Interviewer: The target is bacterial peptide methionine sulfoxide reductase MsrB: MATSSGGSSEGAAPQCPLPLSDEELKKRLTAEQYQVTREGGTERPFANAYWNNKQPGLYVDVITGEPLFVSTDKFDSRTGWPSFTKPIKPEMVEERTDTGHGMVRTEVRAKGSGSHLGHVFDDGPAPTGQRYCINSAALRFIPWEDLEQAGYGQYRSLFTDTPSAH

The starting nanobody, numbered sequentially like the target, is: QVQLVESGGGMVQPGGSLRLSCAASGFPVSRHSMSWVRRAPGKGPEWVSVIRRYRGRASYADSVEGRFTISRDNAKNTLYLQMNSLKPEDTALYYCARQRHRGMGVSYDYWGQGTQVTVSS

Structure prediction before any mutation:
Amino acid sequence: MATSSGGSSEGAAPQCPLPLSDEELKKRLTAEQYQVTREGGTERPFANAYWNNKQPGLYVDVITGEPLFVSTDKFDSRTGWPSFTKPIKPEMVEERTDTGHGMVRTEVRAKGSGSHLGHVFDDGPAPTGQRYCINSAALRFIPWEDLEQAGYGQYRSLFTDTPSAH
Amino acid sequence: QVQLVESGGGMVQPGGSLRLSCAASGFPVSRHSMSWVRRAPGKGPEWVSVIRRYRGRASYADSVEGRFTISRDNAKNTLYLQMNSLKPEDTALYYCARQRHRGMGVSYDYWGQGTQVTVSS
Repeated sequence: MATSSGGSSEGAAPQCPLPLSDEELKKRLTAEQYQVTREGGTERPFANAYWNNKQPGLYVDVITGEPLFVSTDKFDSRTGWPSFTKPIKPEMVEERTDTGHGMVRTEVRAKGSGSHLGHVFDDGPAPTGQRYCINSAALRFIPWEDLEQAGYGQYRSLFTDTPSAH
Repeated sequence: QVQLVESGGGMVQPGGSLRLSCAASGFPVSRHSMSWVRRAPGKGPEWVSVIRRYRGRASYADSVEGRFTISRDNAKNTLYLQMNSLKPEDTALYYCARQRHRGMGVSYDYWGQGTQVTVSS
């Protein structure tokens, strides 16, 4: 590309906007993160970063930083992947019928990044009855105590008066 | 005992309609995701439609979307498939099946015996 017409989006560079080139994603993401988010892979159960994470905090899109899930919606599904009863807001995800691998499932993708996140099942707990079974490699966790300094202070209202001891 | 019994199949000309029924016993259909699966002559099973436990949301195979409608009547414990604008390629034995979830997978733990649909001129 030609260089510099000089203009630049100075001052308020947001988190990396989409679309990013595939080459840039491969530099930023681990191989597993790339395989999951871009190629629709699934992590191994019980061997991923967040399957047993019980800390209060926010789960954001590993690519864009967009908030997707919150710890207060997380539950122990005993499946070996992090599981949530719902996304923070329905419009942050897209659900599609997935007929791959001889199964019919509902795929969950991040609407902003287009990343594969995982699948949703109807065997979850009340009140939603849903189990969003999500790959840790599609997420980055921000502990509650770090929310403000990480630029997510507006999401502290999702936590009423944490932290639940249990 | 869980049982699924399909009915409502038959012969119909292209462009016609049929409504299939699947009477369930031994469990409430409202508490499970339920599917229609078909097997055409000489072919393996092909998923047709699912109605999810969650809010009764429905999904369809591309080949039938816009023509078929899955529904259920919880009071009668019965699953339905309304089939409109039928084509010869819809000829098949149609089964209802109950979904079972496991981890990131699904399978079918109970099947009916099927009802035959034949579309020919």

Designer: Every structure and effect on binding here is a computational prediction, not a measurement.

Interviewer: In the binder's CDR3, His101 rests against target Phe121 and Asp123. Would you expect histidine 101 to lysine to help engagement?

Designer: No, it should hinder engagement severely. No reliable pose emerges, perhaps because a flexible, charged chain suits the Phe121 surface poorly.

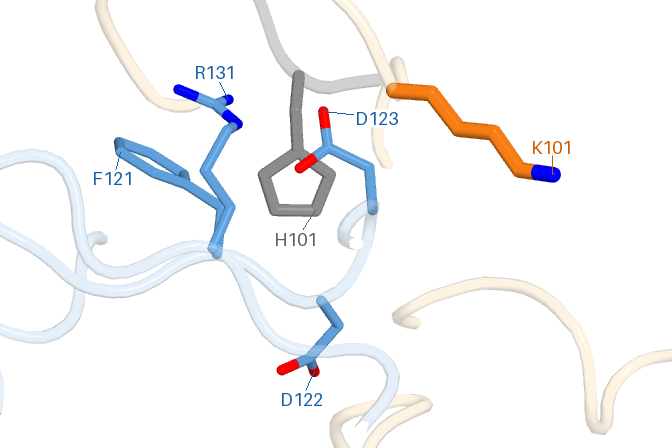
Histidine 101 to lysine, overlaid on the earlier pose near Phe121 and Asp123, with the old side chain gray, the new orange and target residues blue. Here and below, any dashes link polar atoms that lie close in one sampled model; the text counts only contacts that most of the models share.

Interviewer: Binder Tyr54 contacts target Asp122 and Gln130, Arg57 pairs with target Glu95, and Val106 meets target Met103, Arg105 and Phe121. Should tyrosine 54 to phenylalanine, arginine 57 to tyrosine and valine 106 to isoleucine go into affinity maturation?

Designer: No; they are predicted to undermine binding badly, leaving the pose uncertain. Losing the Glu95 salt bridge is one possible cause.

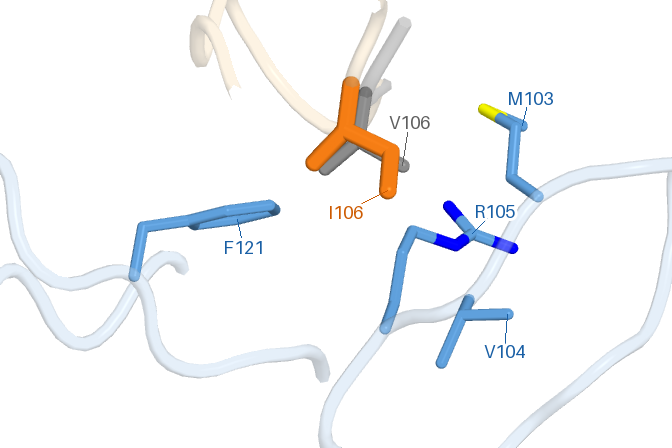
Valine 106 to isoleucine, beside target Met103, Arg105 and Phe121.

Interviewer: Binder Ser33 hydrogen-bonds to target Asp122, and the Gly103 backbone to target Arg131. What happens to affinity with serine 33 to threonine, arginine 57 to glycine and glycine 103 to aspartate?

Designer: Predicted affinity falls sharply, with no dependable pose. The Glu95 bridge is again removed, though any of these edits could contribute.

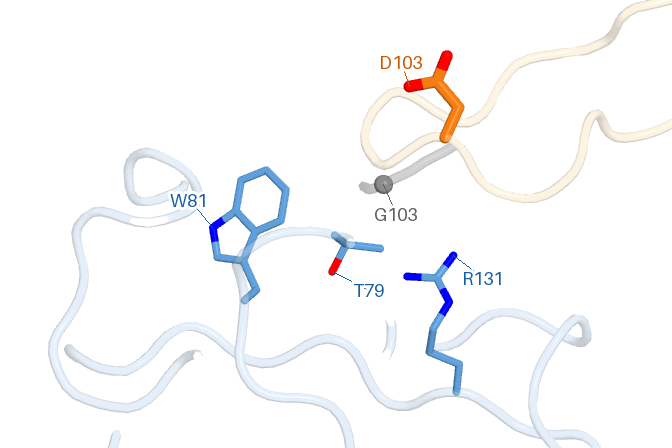
Glycine 103 to aspartate, near target Thr79, Trp81 and Arg131.

Interviewer: In CDR2, Arg52 bridges target Glu95 and Asp122. Is arginine 52 to lysine with tyrosine 54 to histidine an improvement over the incumbent?

Designer: No, it's a large predicted step backward, and the mutant cannot be placed confidently. Lysine keeps the charge but may not span both acids as arginine does.

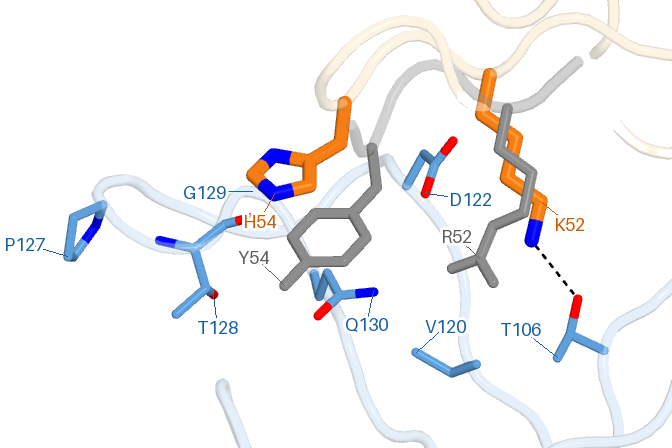
Arginine 52 to lysine and tyrosine 54 to histidine, near target Asp122 and Gln130.

Interviewer: Gln99 in CDR3 only grazes target Val104. Could glutamine 99 to proline cost the binder some grip?

Designer: Yes, the modelled grip loosens greatly, without a clear pose. So slight a contact doesn't explain that; proline may distort the loop.

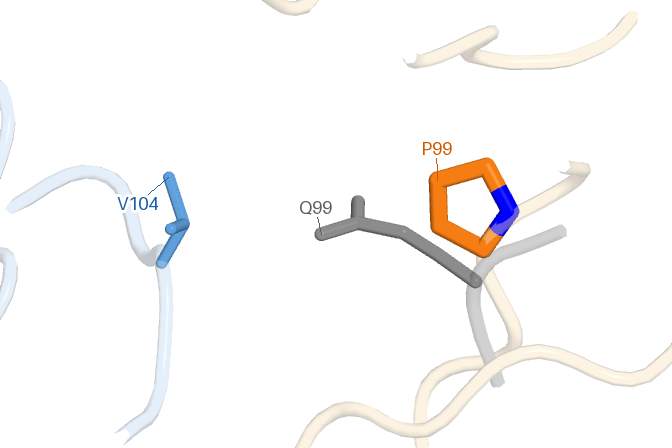
Glutamine 99 to proline, beside target Val104.

Interviewer: His32 in CDR1 has no steady partner, while binder Val106 lies against target Met103, Arg105 and Phe121. Would you expect histidine 32 to arginine with valine 106 to isoleucine to help?

Designer: No, it should hinder engagement, and the pose is unresolved. Isoleucine may crowd its site, but its effect isn't isolated.

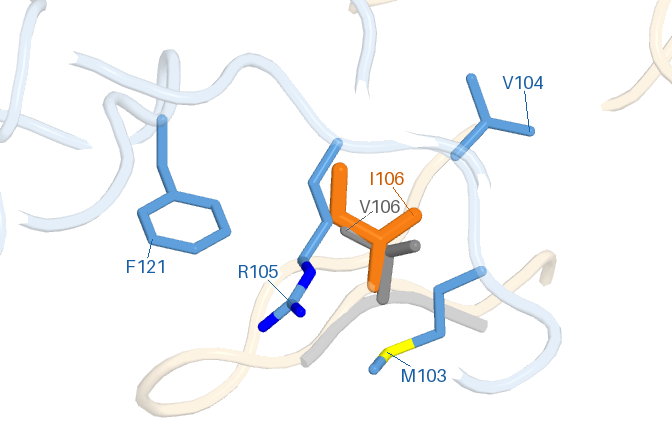
Valine 106 to isoleucine, among target Met103, Val104, Arg105 and Phe121.

Interviewer: Binder Met104 touches target Thr42, Trp81 and Cys133, while Gly105 skims the patch under binder Val106. Should methionine 104 to valine, glycine 105 to threonine and valine 106 to threonine go into maturation?

Designer: Yes; they are predicted to boost binding, and this mutant becomes the incumbent. Binder Val104 keeps target Trp81 and a backbone hydrogen bond to target Arg105. Both threonines meet target Met103, with Thr106 also reaching target Val104 and Arg105. Beta-branched residues may stiffen the loop usefully.

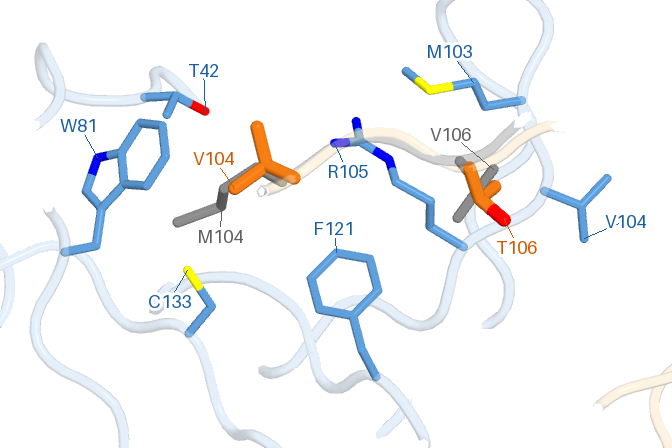
Methionine 104 to valine and valine 106 to threonine, near target Trp81, Met103 and Arg105.

Interviewer: Binder Gln99 brushes target Val104, and the Gly103 backbone bonds to target Arg131. What happens to affinity with glutamine 99 to leucine and glycine 103 to glutamate?

Designer: Computed affinity drops steeply, and no trustworthy pose remains. Either edit might disturb the shape of CDR3.

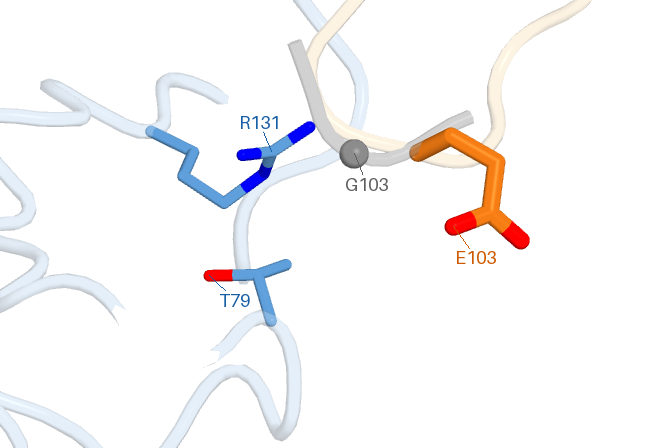
Glycine 103 to glutamate, near target Thr79 and Arg131.

Interviewer: Binder Thr106 sits against target Met103, Val104 and Arg105. Is threonine 106 to valine an improvement over the incumbent?

Designer: Yes, a predicted improvement, and it carries forward. Valine contacts target Arg105 and Phe121, whose ring plausibly favors a nonpolar neighbor. Binder Tyr54 gains target Thr128, and His101 bonds to the target's Asp122 backbone, while Arg53 loses its own backbone's bond to Asp122.

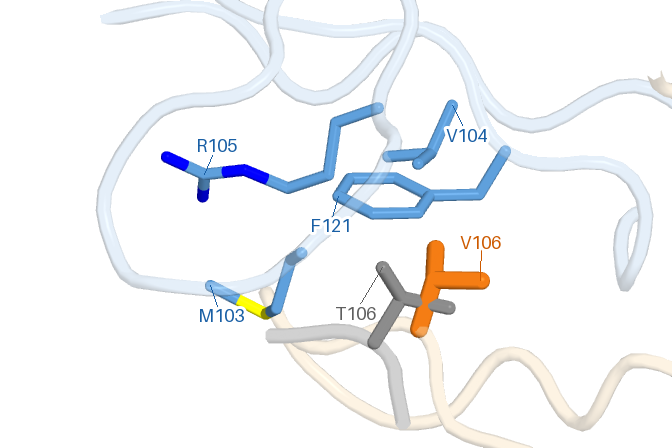
Threonine 106 to valine, beside target Arg105 and Phe121.

Interviewer: Binder Arg52 bridges target Glu95 and Asp122, His101 covers target Phe121 through Asp123, and Arg102 grazes target Asp123 and Arg131. Could arginine 52 to tryptophan, histidine 101 to serine and arginine 102 to glycine cost some grip?

Designer: Yes, the predicted grip loosens drastically, with no settled pose. Giving up salt bridges and packing together probably costs too much.

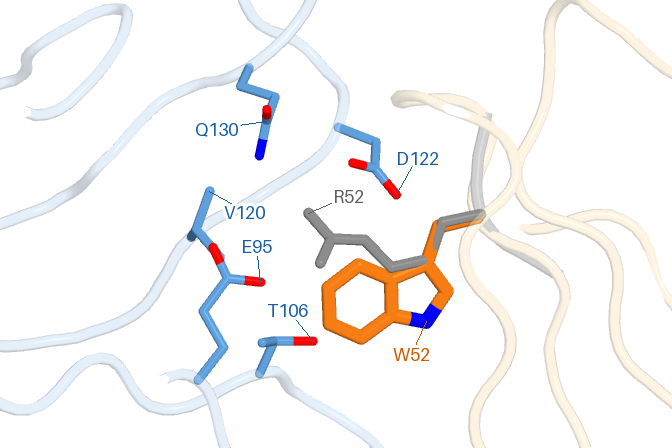
Arginine 52 to tryptophan, overlaid on the earlier pose near target Glu95 and Asp122.

Interviewer: Binder Ser33 and Arg53 hydrogen-bond to target Asp122, and Arg57 pairs with target Glu95. Would you expect serine 33 to glutamate, arginine 53 to leucine and arginine 57 to glutamine to help?

Designer: No, they should hinder engagement greatly. Leu53 still contacts Asp122, but Glu33 puts a like charge beside it, His101 loses hold of it, and Gln57 scarcely reaches Glu95. This acidic patch likely resists a more negative binder.

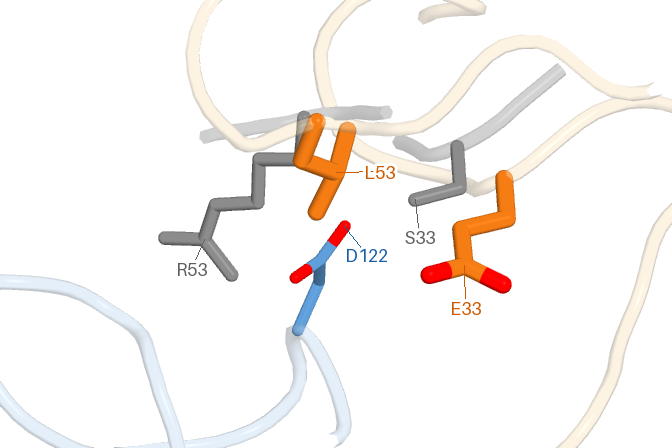
Arginine 53 to leucine and serine 33 to glutamate, around target Asp122.

Interviewer: Binder His101 covers target Phe121 through Asp123, bonding to the backbone there, and Thr105 touches target Met103. Should histidine 101 to isoleucine and threonine 105 to valine go into maturation?

Designer: Yes; they seem to boost predicted binding, giving a new incumbent. Ile101 keeps Phe121 and Asp123 without the hydrogen bond, and Val105 keeps Met103. Binder Val104 gains Phe121, while Tyr54 trades target Thr128 for a backbone bond to Asp122. Nonpolar side chains probably suit Phe121 and Met103, though neither edit can be credited alone.

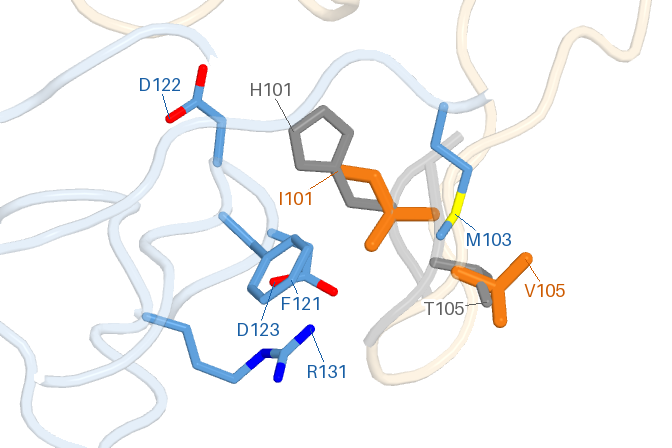
Histidine 101 to isoleucine and threonine 105 to valine, near target Met103, Phe121 and Asp123.

Interviewer: Binder Arg52 now holds target Thr106 as well as both acids, and Tyr54 contacts target Asp122 and Gln130. What happens to affinity with arginine 52 to phenylalanine and tyrosine 54 to lysine?

Designer: Expected affinity falls a long way. Phe52 merely leans on Asp122, and Lys54 on target Gly129. Such packing apparently cannot replace the salt bridges and hydrogen bonds.

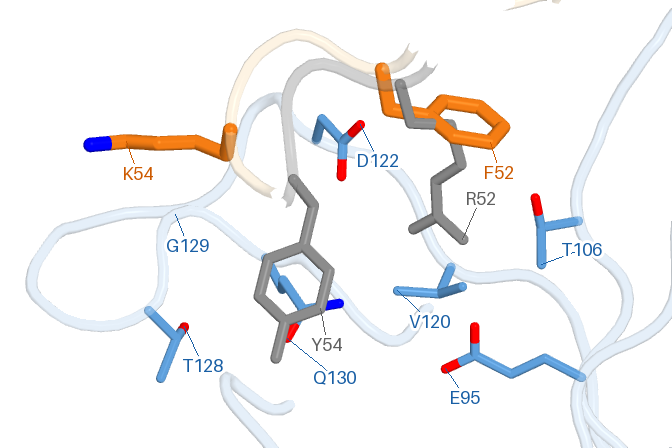
Arginine 52 to phenylalanine and tyrosine 54 to lysine, near target Glu95, Asp122 and Gly129.

Interviewer: Binder Tyr54 meets target Asp122 and Gln130, and Val106 meets target Arg105 and Phe121. Is tyrosine 54 to histidine with valine 106 to threonine an improvement?

Designer: No, it's predicted to be on par, so the incumbent stays. His54 keeps the backbone bond to Asp122 and hydrogen-bonds to Gln130. Binder Thr106 retains Phe121 and, like Gln99, bonds to the target's Val104 backbone. New polar contacts may offset lost packing.

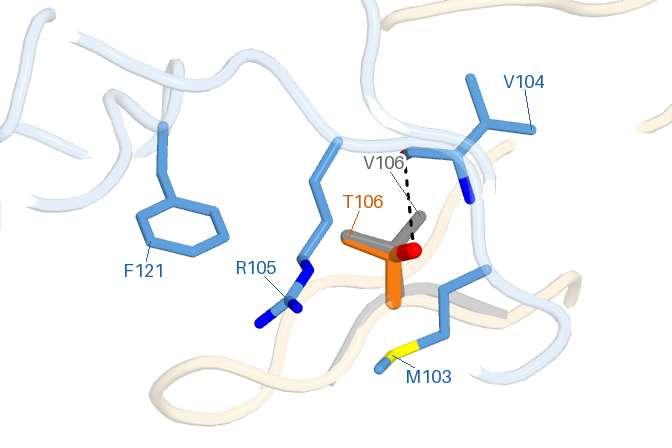
Valine 106 to threonine, beside target Val104 and Phe121.

Interviewer: Val50 in CDR2 hardly reaches target Val104, and binder Gly103 bonds to target Arg131. Could valine 50 to tryptophan with glycine 103 to glutamate cost some grip?

Designer: Yes, the computed grip loosens. Yet Trp50 contacts target Val104 and Arg105, and Glu103 adds target Thr79 while keeping the backbone bond. The contacts don't explain the loss.

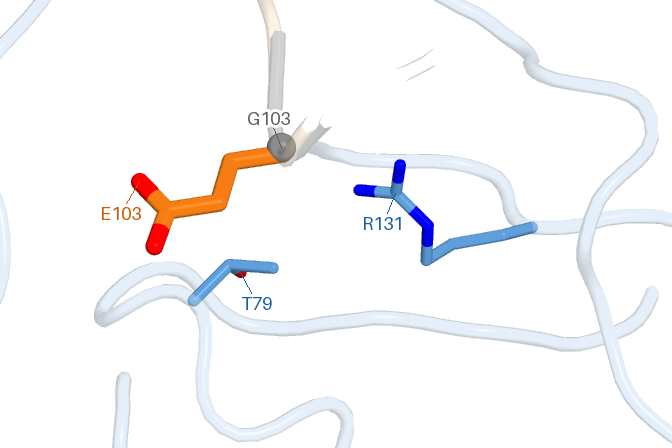
Glycine 103 to glutamate, beside target Thr79 and Arg131.

Interviewer: Binder Arg53 touches target Asp122, Ser59 hydrogen-bonds to target Thr97, and binder Val104 contacts target Trp81, Phe121 and Arg105. Would you expect arginine 53 to leucine, serine 59 to leucine and valine 104 to proline to help?

Designer: No, they should hinder engagement badly, and no convincing pose appears. Leucine lacks serine's hydroxyl, and proline may disrupt the backbone bond to Arg105.

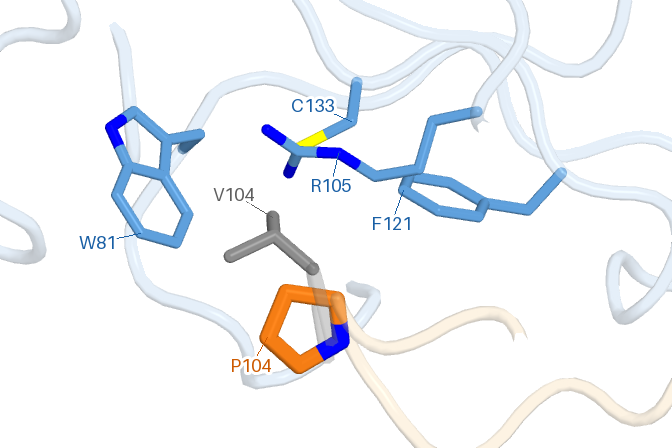
Valine 104 to proline, near target Trp81, Arg105 and Phe121.

Interviewer: Binder Tyr54 holds target Asp122 and Gln130, while its Val104 and Val105 cover target Trp81, Phe121 and Met103. Should tyrosine 54 to asparagine, valine 104 to methionine and valine 105 to threonine go into maturation?

Designer: No; they are predicted to undermine binding severely. Met104 adds target Cys133 and Thr105 keeps Met103, but Asn54 only brushes target Thr128 and Gly129. Losing tyrosine's contacts may matter, as may giving up the valines.

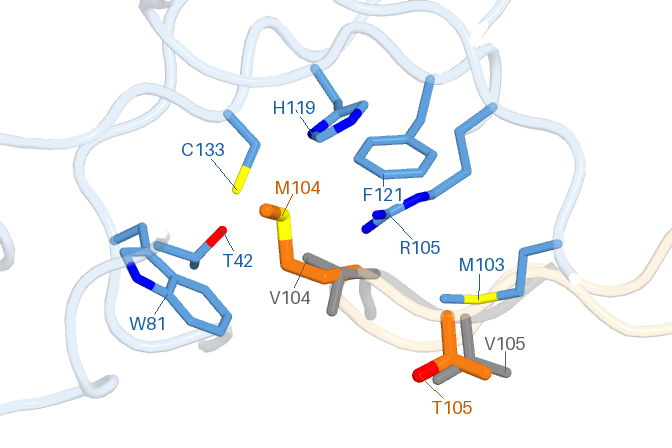
Valine 104 to methionine and valine 105 to threonine, near target Trp81, Met103, Phe121 and Cys133.

Interviewer: Which design comes out best overall?

Designer: The one carrying histidine 101 to isoleucine, methionine 104 to valine and glycine 105 to valine. It is predicted to bind far better than the start, with a confidently modelled interface: QVQLVESGGGMVQPGGSLRLSCAASGFPVSRHSMSWVRRAPGKGPEWVSVIRRYRGRASYADSVEGRFTISRDNAKNTLYLQMNSLKPEDTALYYCARQRIRGVVVSYDYWGQGTQVTVSS

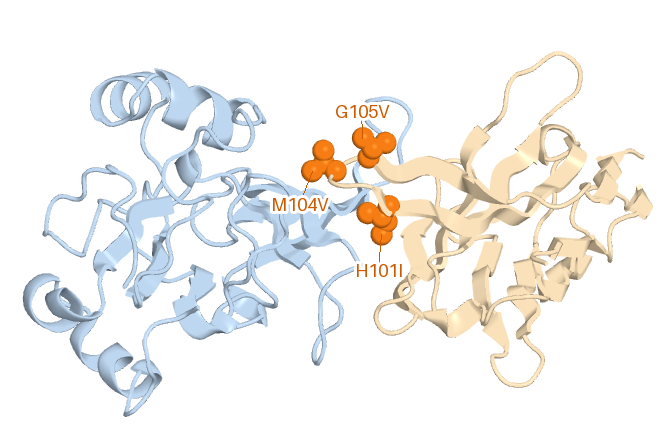
The final complex, with the target pale blue, the binder pale orange and side chains that differ from the start as orange spheres.

Interviewer: What does this target want from a binder?

Designer: The predictions favor arginines at binder positions 52 and 57, facing the acidic patch of target Glu95 and Asp122. Binder Arg53 and Tyr54 support that patch, and histidine at 54 is tolerated alongside threonine at 106. Binder Ser59 and framework Trp47 cover target Thr97.

In CDR3, they favor branched, nonpolar Ile101, Val104, Val105 and Val106 against the surface formed by target Trp81, Met103 and Phe121, with backbone bonds from binder positions 103 and 104 to target Arg131 and Arg105.

They disfavor lysine at 101 and proline at 99. Mutants that replace the CDR2 arginines, add acids at 33 or 103, or put isoleucine at 106 also fare poorly, although those edits always come with others.